# Binding a nonpolar patch on an acetyltransferase

A patch of exposed nonpolar side chains poses a problem of fit: a binder must cover it closely enough to displace water while accommodating the charges nearby. Here the site, on 2,3,4,5-tetrahydropyridine-2,6-dicarboxylate N-acetyltransferase from the PVC group of bacteria, mixed methionine, valine, leucine and proline with arginine and lysine across strands and loops.

Target sequence: MSLTYKHGVYMADTARVLGDVQVGNDVTFWYGAAVRGDVAPIVIGDRTNVQDNAVIHCDSGIPNIIGSDVVIGHAAMVHGAEVGDGSLIGMQATVLGQARIGKGCLIAAGAVVRPGMEVPDGMVVMGLPGKIVRETTDNEMKYMAWLAKHYVELAQLHATQTDHPRVKPWDGNQDPARTIEHPAPPPLYD

Starting minibinder, 83 residues: GFGLFNENASPAEKENYRRILEDLMRDAIESIAAIRNSPEANTPEGQAEIAFLQLGLRLLHEDHMQWFGPPSPRLQRGYEEAQ

Backbone model:
């Protein structure tokens, strides 16, 4: 199981990207991701990642326009009308019909952005139901930008180095002494 | 936590996160009370909204317990009454 680079995008063999979908360069679709443009167009900008088991759909006749450098976390449900550039949709977050999320927003893990909610640029949304709680910080913006770039680099690793220790299929080894170097994110706090 | 919050936050950042959690809990408690005191209280729609708010409130309370322990006695009583 691996990612394949084709038509300018990285796609896991278990991802399903169907219908009227316009996809930018270096977009990454991870294992079990589902994008279905069968009731209105879906647009996904450059370097956006659609992580494992994330789902992108939309309401009939209302396009879902997702910008560039967007992080769509594991198992997120993105079913709105807009996600602005550089935003992060946290793992298991839900963006419901016709919601519009601005640029550089942080939608916290598990948050529910209710139908039609409008989130201005640079805001953090938390909770169930989702509420705007503050502005994103500079460190959060740097972290989110790093994470978007990081997923392109991971996709390249998966596509080109299938024997790499961080990519190869688990072979049953449970050696506790093994050490494998992993990338470190930028700090979230000063 | 709900966002990118973690143990490396400064004391000031932790206190801000606590305030955010507590403000969200108060908002949910007040919203539940408002629906219970409205014509919608006994409608399926009103009951569904209360259940949705109660779920979110429980998740906020669990996160508060994880990072800061129980909320103030006043907020804890409001939480319990909203259940």
């Amino acid at each position: 199981m691996s990612l394949t680079y084709k038509h300018g995008v990285y796609m896991a063999d278990t991802a399903r990207v169907l219908g009227d979908v316009q996809v930018g360069n270096d977009v990454t679709f991870w294992y079990g991701a589902a994008v279905r443009g069968d009731v209105a167009p879906i647009v996904i900008g450059d370097r956006t990642n659609v992580q494992d088991n994330a789902v992108i759909h939309c309401d009939s006749g209302i396009p879902n326009i997702i910008g560039s450098d967007v992080v769509i976390g594991h198992a997120a449900m993105v079913h709105g009308a807009e996600v602005g550039d550089g935003s992060l949709i946290g793992m298991q977050a839900t963006v419901l019909g016709q919601a519009r999320i601005g640029k550089g927003c942080l939608i916290a893990a598990g948050a529910v952005v209710r139908p039609g909610m409008e989130v201005p640029d640079g805001m953090v949304v938390m909770g169930l139901p989702g509420k705007i709680v503050r502005e994103t910080t500079d460190n959060e913006m740097k972290y989110m930008a790093w994470l978007a770039k990081h997923y392109v680099e991971l996709a390249q690793l998966h596509a080109t180095q299938t024997d790499h220790p961080r990519v190869k299929p688990w072979d049953g080894n449970q050696d506790p002494a093994r050490t494998i170097e992993h990338p470190a994110p930028p700090p979230l706090y000063d | 936590g709900f966002g990118l919050f973690n143990e490396n936050a400064s004391p000031a950042e932790k206190e801000n996160y606590r305030r955010i959690l507590e403000d969200l809990m108060r908002d949910a408690i007040e919203s539940i009370a408002a629906i219970r005191n409205s014509p919608e209280a006994n409608t399926p729609e009103g009951q569904a909204e209360i259940a949705f708010l109660q779920l979110g409130l429980r998740l906020l309370h669990e996160d508060h317990m994880q990072w800061f322990g129980p909320p103030s006695p006043r907020l804890q009583r409001g939480y319990e009454e909203a259940q």

All structures and binding effects described here were inferred by computation rather than observed. Each design was made from, and compared with, the best design so far. Replacements always refer to the binder.

## L24F

L24F, in helix 1, made the modelled interaction far weaker and was dropped. Leucine had rested against the target's strand residues M126, K131 and V133. With phenylalanine, no reliable complex emerged, suggesting that a larger, rigid ring did not fit there.

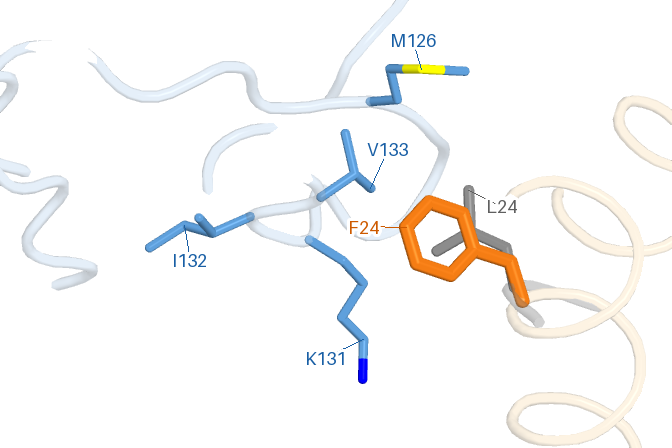
L24F overlaid on the earlier pose near target M126, K131 and V133, with the old side chain gray, the new one orange and target residues blue. Dashes in these pictures mark polar contacts in a single prediction; the description keeps to bonds found in a majority of the models.

## F5N and E13D

Pairing F5N in the N-terminal loop with E13D in helix 1 lowered predicted affinity sharply, and neither was kept. F5 had grazed target Y189, while E13 lay against it. The binder could no longer be placed reliably, and this design alone could not separate the replacements.

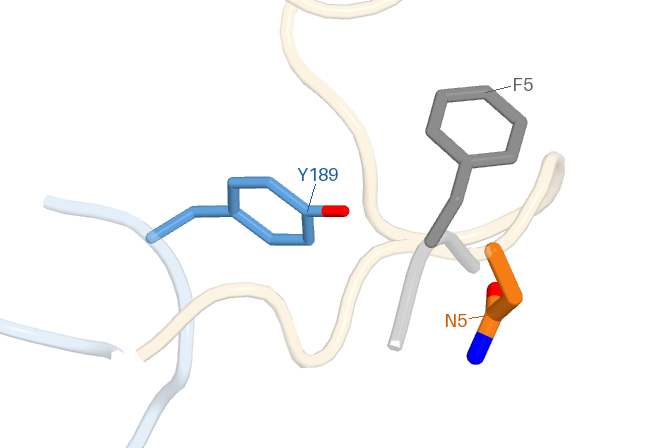
F5N overlaid on the earlier pose beside target Y189.

## E13D

E13D alone left predicted affinity about the same and was not adopted. The shorter acid still reached target Y189. This implicated F5N, alone or in combination, in the preceding loss, perhaps because the loop needed a more hydrophobic residue there.

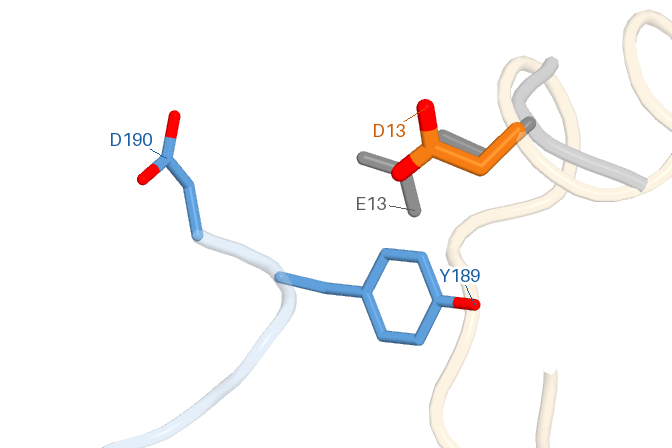
E13D beside target Y189 and D190.

## F2Q and E13K

With F2Q and E13K, the design was far less likely to bind, by the model, and was set aside. Loop residue F2 had covered target M126, and E13 had met target Y189; the variant had no dependable bound arrangement. Losing the ring, reversing the charge, or both could have been responsible.

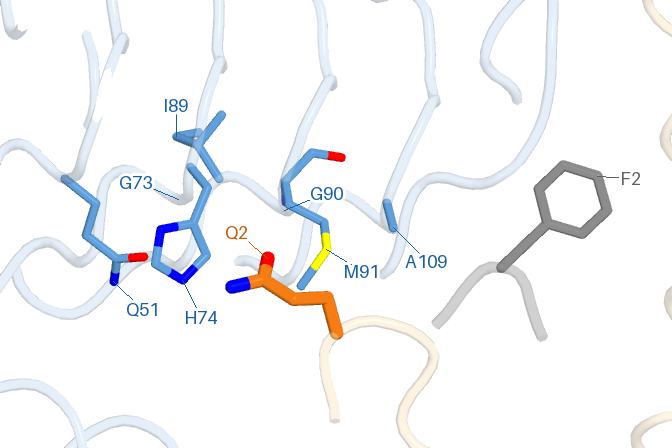
F2Q overlaid on the earlier pose near target H74, M91 and A109.

## L53V and L55A

The helix 2 pair L53V and L55A underperformed in silico and was discarded. L53 had pressed on target P129 and L55 on target L128, whereas their successors only brushed this loop. The shorter side chains probably lacked the reach to cover it.

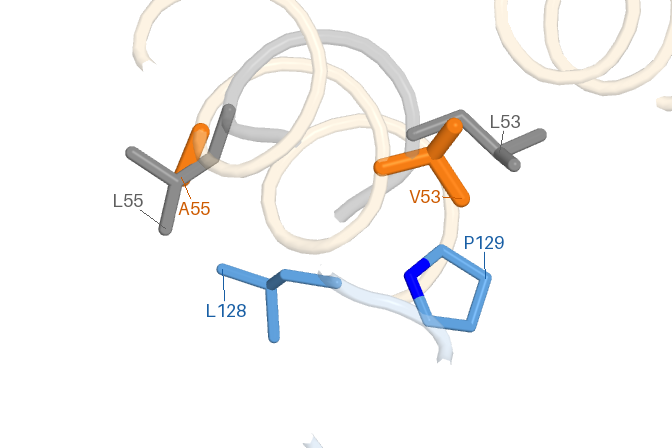
L53V and L55A beside target L128 and P129.

## F2I and Y17N

F2I with Y17N, in helix 1, weakened the modelled interaction and was not retained. Both aromatic residues had lain against target M126. I2 instead met target L88, L106, Y143 and L188, while N17 made no lasting contact. Binder L4 and F5 shifted onto M126, apparently without compensating, and binder N6 lost its backbone hydrogen bond to target Y189.

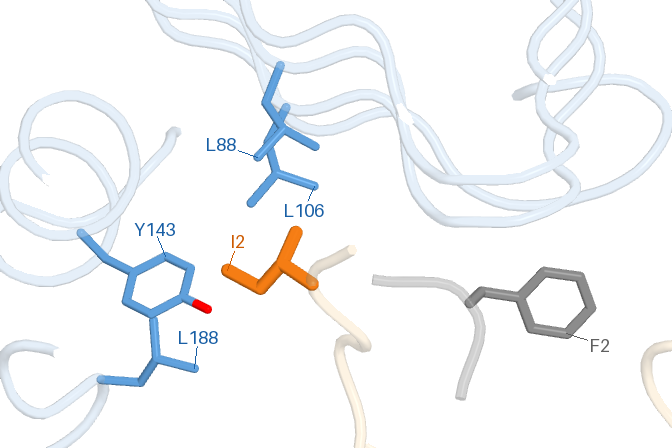
F2I, with the old binder overlaid on the new pose, near target L88, L106, Y143 and L188.

## A9Y

Predicted affinity was essentially unchanged by the loop replacement A9Y, so alanine stayed. Tyrosine leaned on target Y189 as alanine had. Binder L4 traded target Y143 and L188 for A108, V124 and M126, and binder N6 lost its hydrogen bond. Gains and losses may have cancelled.

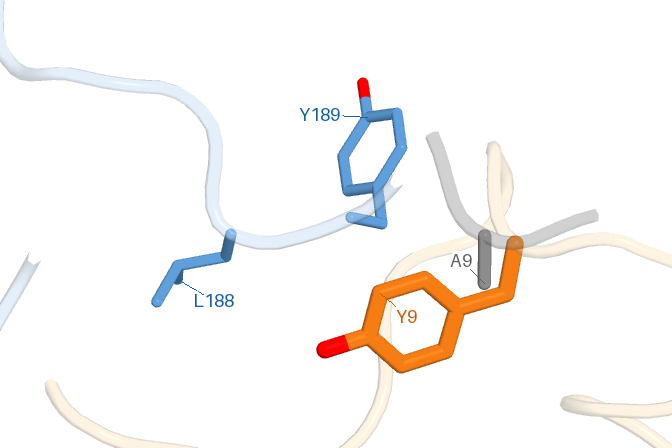
A9Y beside target L188 and Y189.

## N16Q and A28S

N16Q and A28S, both in helix 1, raised predicted affinity and were carried forward. Glutamine, like asparagine, only skimmed target R134, and position 28 had no persistent target contact either way. The contacts did not explain the gain or identify which replacement produced it.

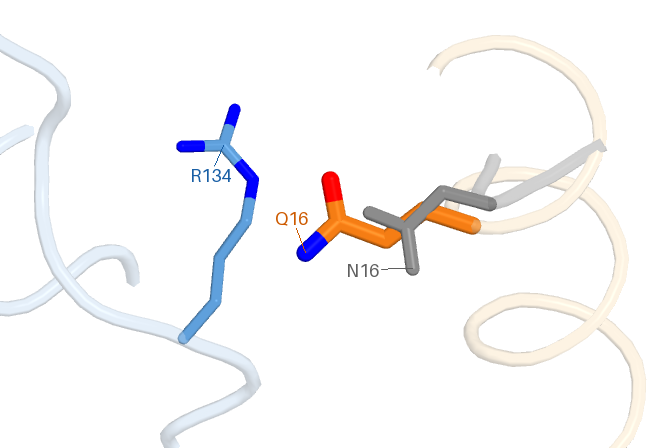
N16Q beside target R134.

## A9L and F52V

The modelled interaction became far weaker with A9L and F52V, and both were dropped. A9 had touched target Y189, while F52 in helix 2 had spanned target V112, R114, L128 and P129. No trustworthy complex remained. Because position 9 had tolerated tyrosine, losing the broad F52 ring seemed the likelier cause.

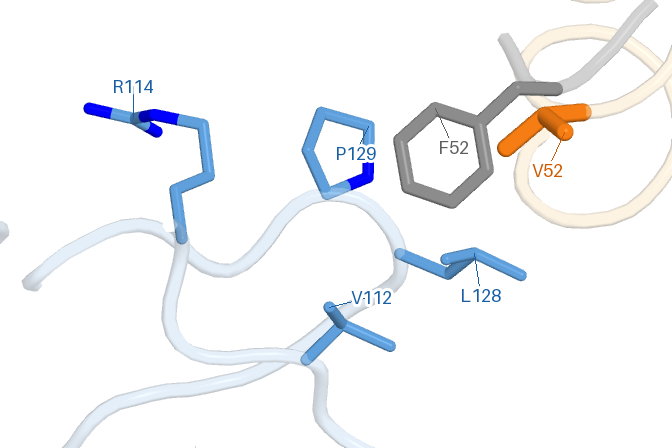
F52V near target V112, R114, L128 and P129.

## A9S

A9S made binding less likely, by the model, and was rejected. Serine scarcely reached target Y189, where alanine had sat closely. The backbone hydrogen bond to Y189 passed from binder N6 to F5, and binder E13 approached the like-charged target D190. A small polar side chain may have suited the ring less well than alanine or tyrosine did.

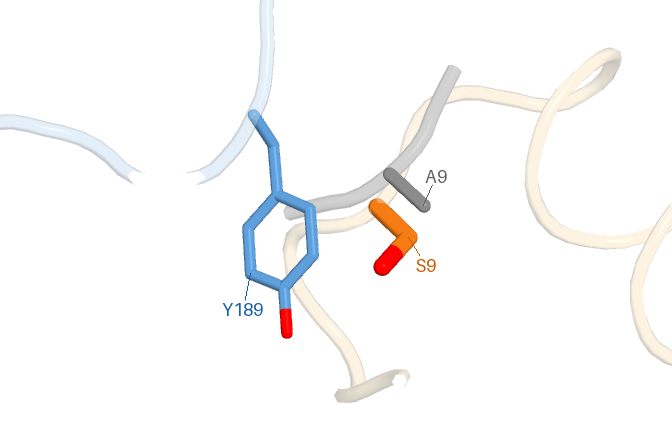
A9S beside target Y189.

## F5Y and F52M

Combining F5Y with F52M gave lower predicted affinity, so neither was kept. Position 5 remained at the fringe of target Y189. Methionine preserved the contacts of F52 with target L128 and P129 but lost V112 and R114, suggesting that a narrow, flexible chain covered this surface less well than a ring.

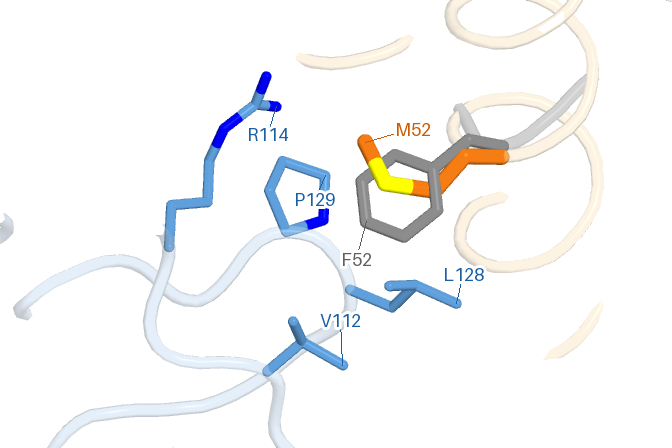
F52M near target V112, R114, L128 and P129.

## D27A and G56W

D27A in helix 1 with G56W in helix 2 underperformed greatly in silico and was abandoned. D27 had made no stable target contact, G56 had just grazed target L128, and the variant could not be positioned with confidence. Tryptophan plausibly crowded the target loop, although D27A could also have contributed.

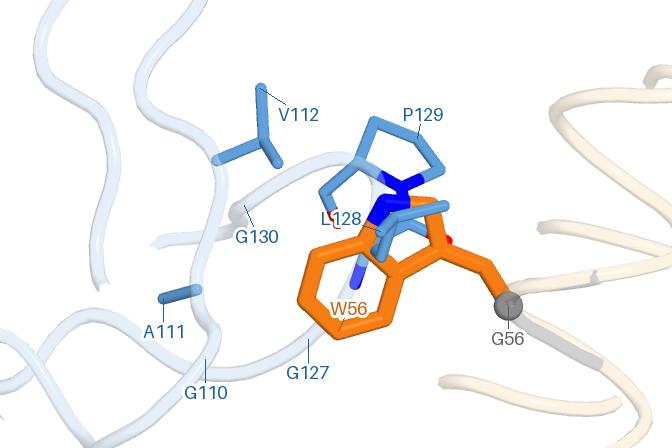
G56W overlaid on the earlier pose near target V112, G127, L128 and P129.

## F5I and I35A

The design with F5I and the helix 1 replacement I35A outperformed the best design so far in silico and took its place. Position 5 still only brushed target Y189, and position 35 stayed out of steady contact. Binder N6 gained packing against Y189, while binder I20 left target M126. These shifts did not clearly account for the gain.

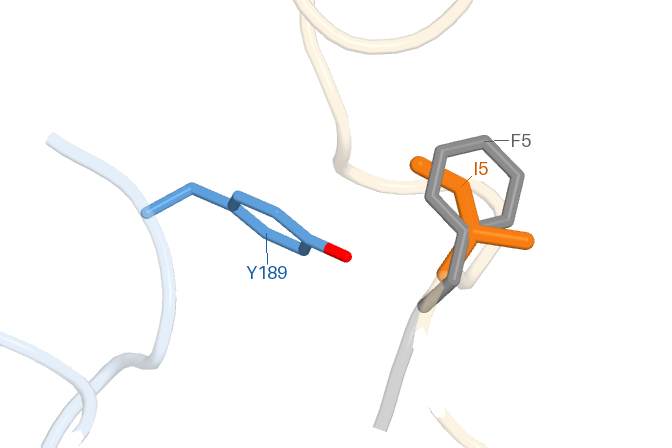
F5I beside target Y189.

## F2I and L53I

Predicted affinity fell steeply with F2I and L53I, which were discarded. In the best design so far, F2 lay against target M126 and G127, its backbone hydrogen-bonded to that of target A109. I2 merely skimmed target A108 and A109, and I53 loosened the contact L53 had made with target P129. Isoleucine is also hydrophobic, so shape was probably the difficulty at one or both positions.

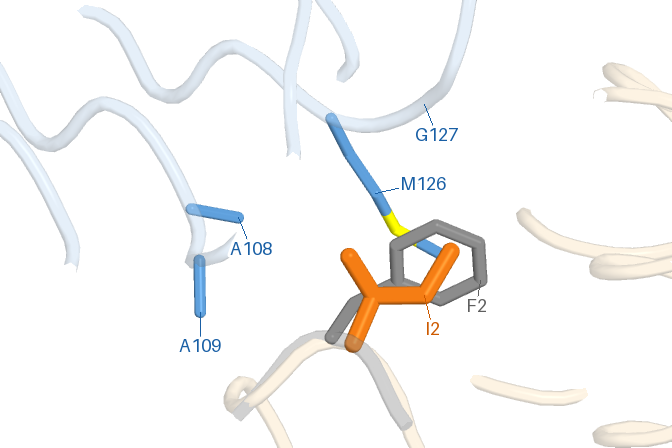
F2I near target A108, A109, M126 and G127.

## A9S and P70E

The loop replacements A9S and P70E produced a weaker modelled interaction and were not adopted. Position 70 had no lasting target contact before or after. Serine stayed against target Y189 this time, but binder N6 lost its hydrogen bond to that residue and binder N8 its packing. Binder E13 again neared target D190, echoing A9S alone and suggesting a similar disturbance.

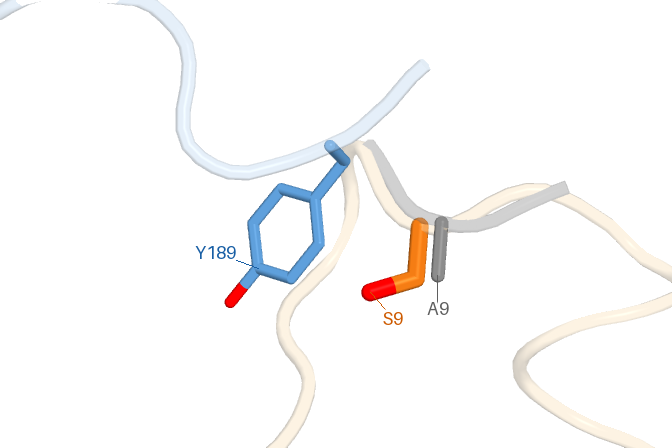
A9S next to target Y189.

## L59K

L59K, in helix 2, strengthened the modelled interaction and was kept. Leucine had hardly reached target L128, whereas lysine settled against it. Its long hydrocarbon stem probably supplied the packing while the charged tip stayed in water.

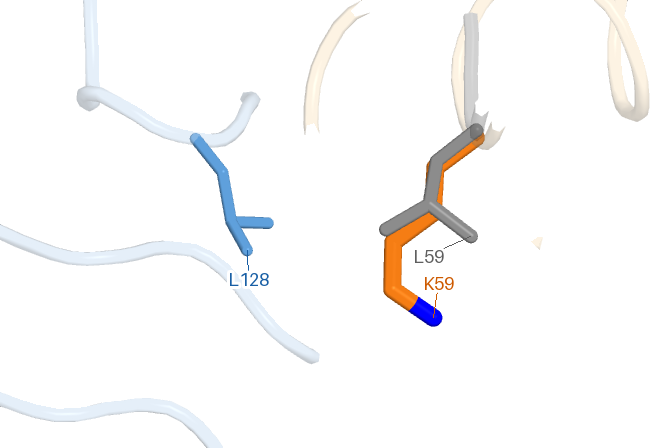
L59K beside target L128.

## The final design: F5I, N16Q, A28S, I35A and L59K

The best design overall carried these five replacements and was far more likely to bind than the start, by the model, with a confidently predicted interface.

Final sequence: GFGLINENASPAEKEQYRRILEDLMRDSIESIAAARNSPEANTPEGQAEIAFLQLGLRKLHEDHMQWFGPPSPRLQRGYEEAQ

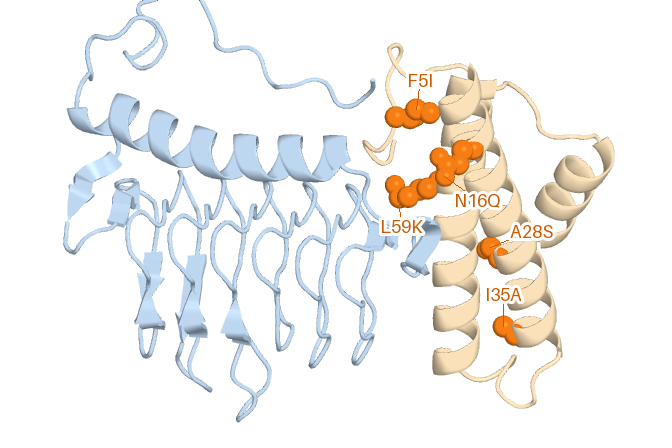
The final complex, with the target pale blue, the binder pale orange and side chains that differ from the start as orange spheres.

## What this target wants from a binder

The predictions favored hydrophobic cover for the target's strands: binder F2, L4, Y17 and L24 around M126, with I20 against V133 and R134. Leucine was much preferred to phenylalanine at position 24. Aromatic residues at 2 and 17 appeared useful, though they were replaced only in paired designs.

At the target's L128 and P129 loop, the predictions favored a broad ring at binder position 52, leucines at 53 and 55, and lysine at 59, with binder E49 forming a salt bridge to target R114 nearby. Designs that shrank 52, 53 and 55 or enlarged G56 fared worse, again always with paired replacements.

Around target Y189, the favored arrangement used binder N6, N8, A9 and E13, including the N6 backbone hydrogen bond. Position 9 accepted alanine or tyrosine, and position 13 either acid. The predictions argued against serine at 9 and, less directly, asparagine at 5.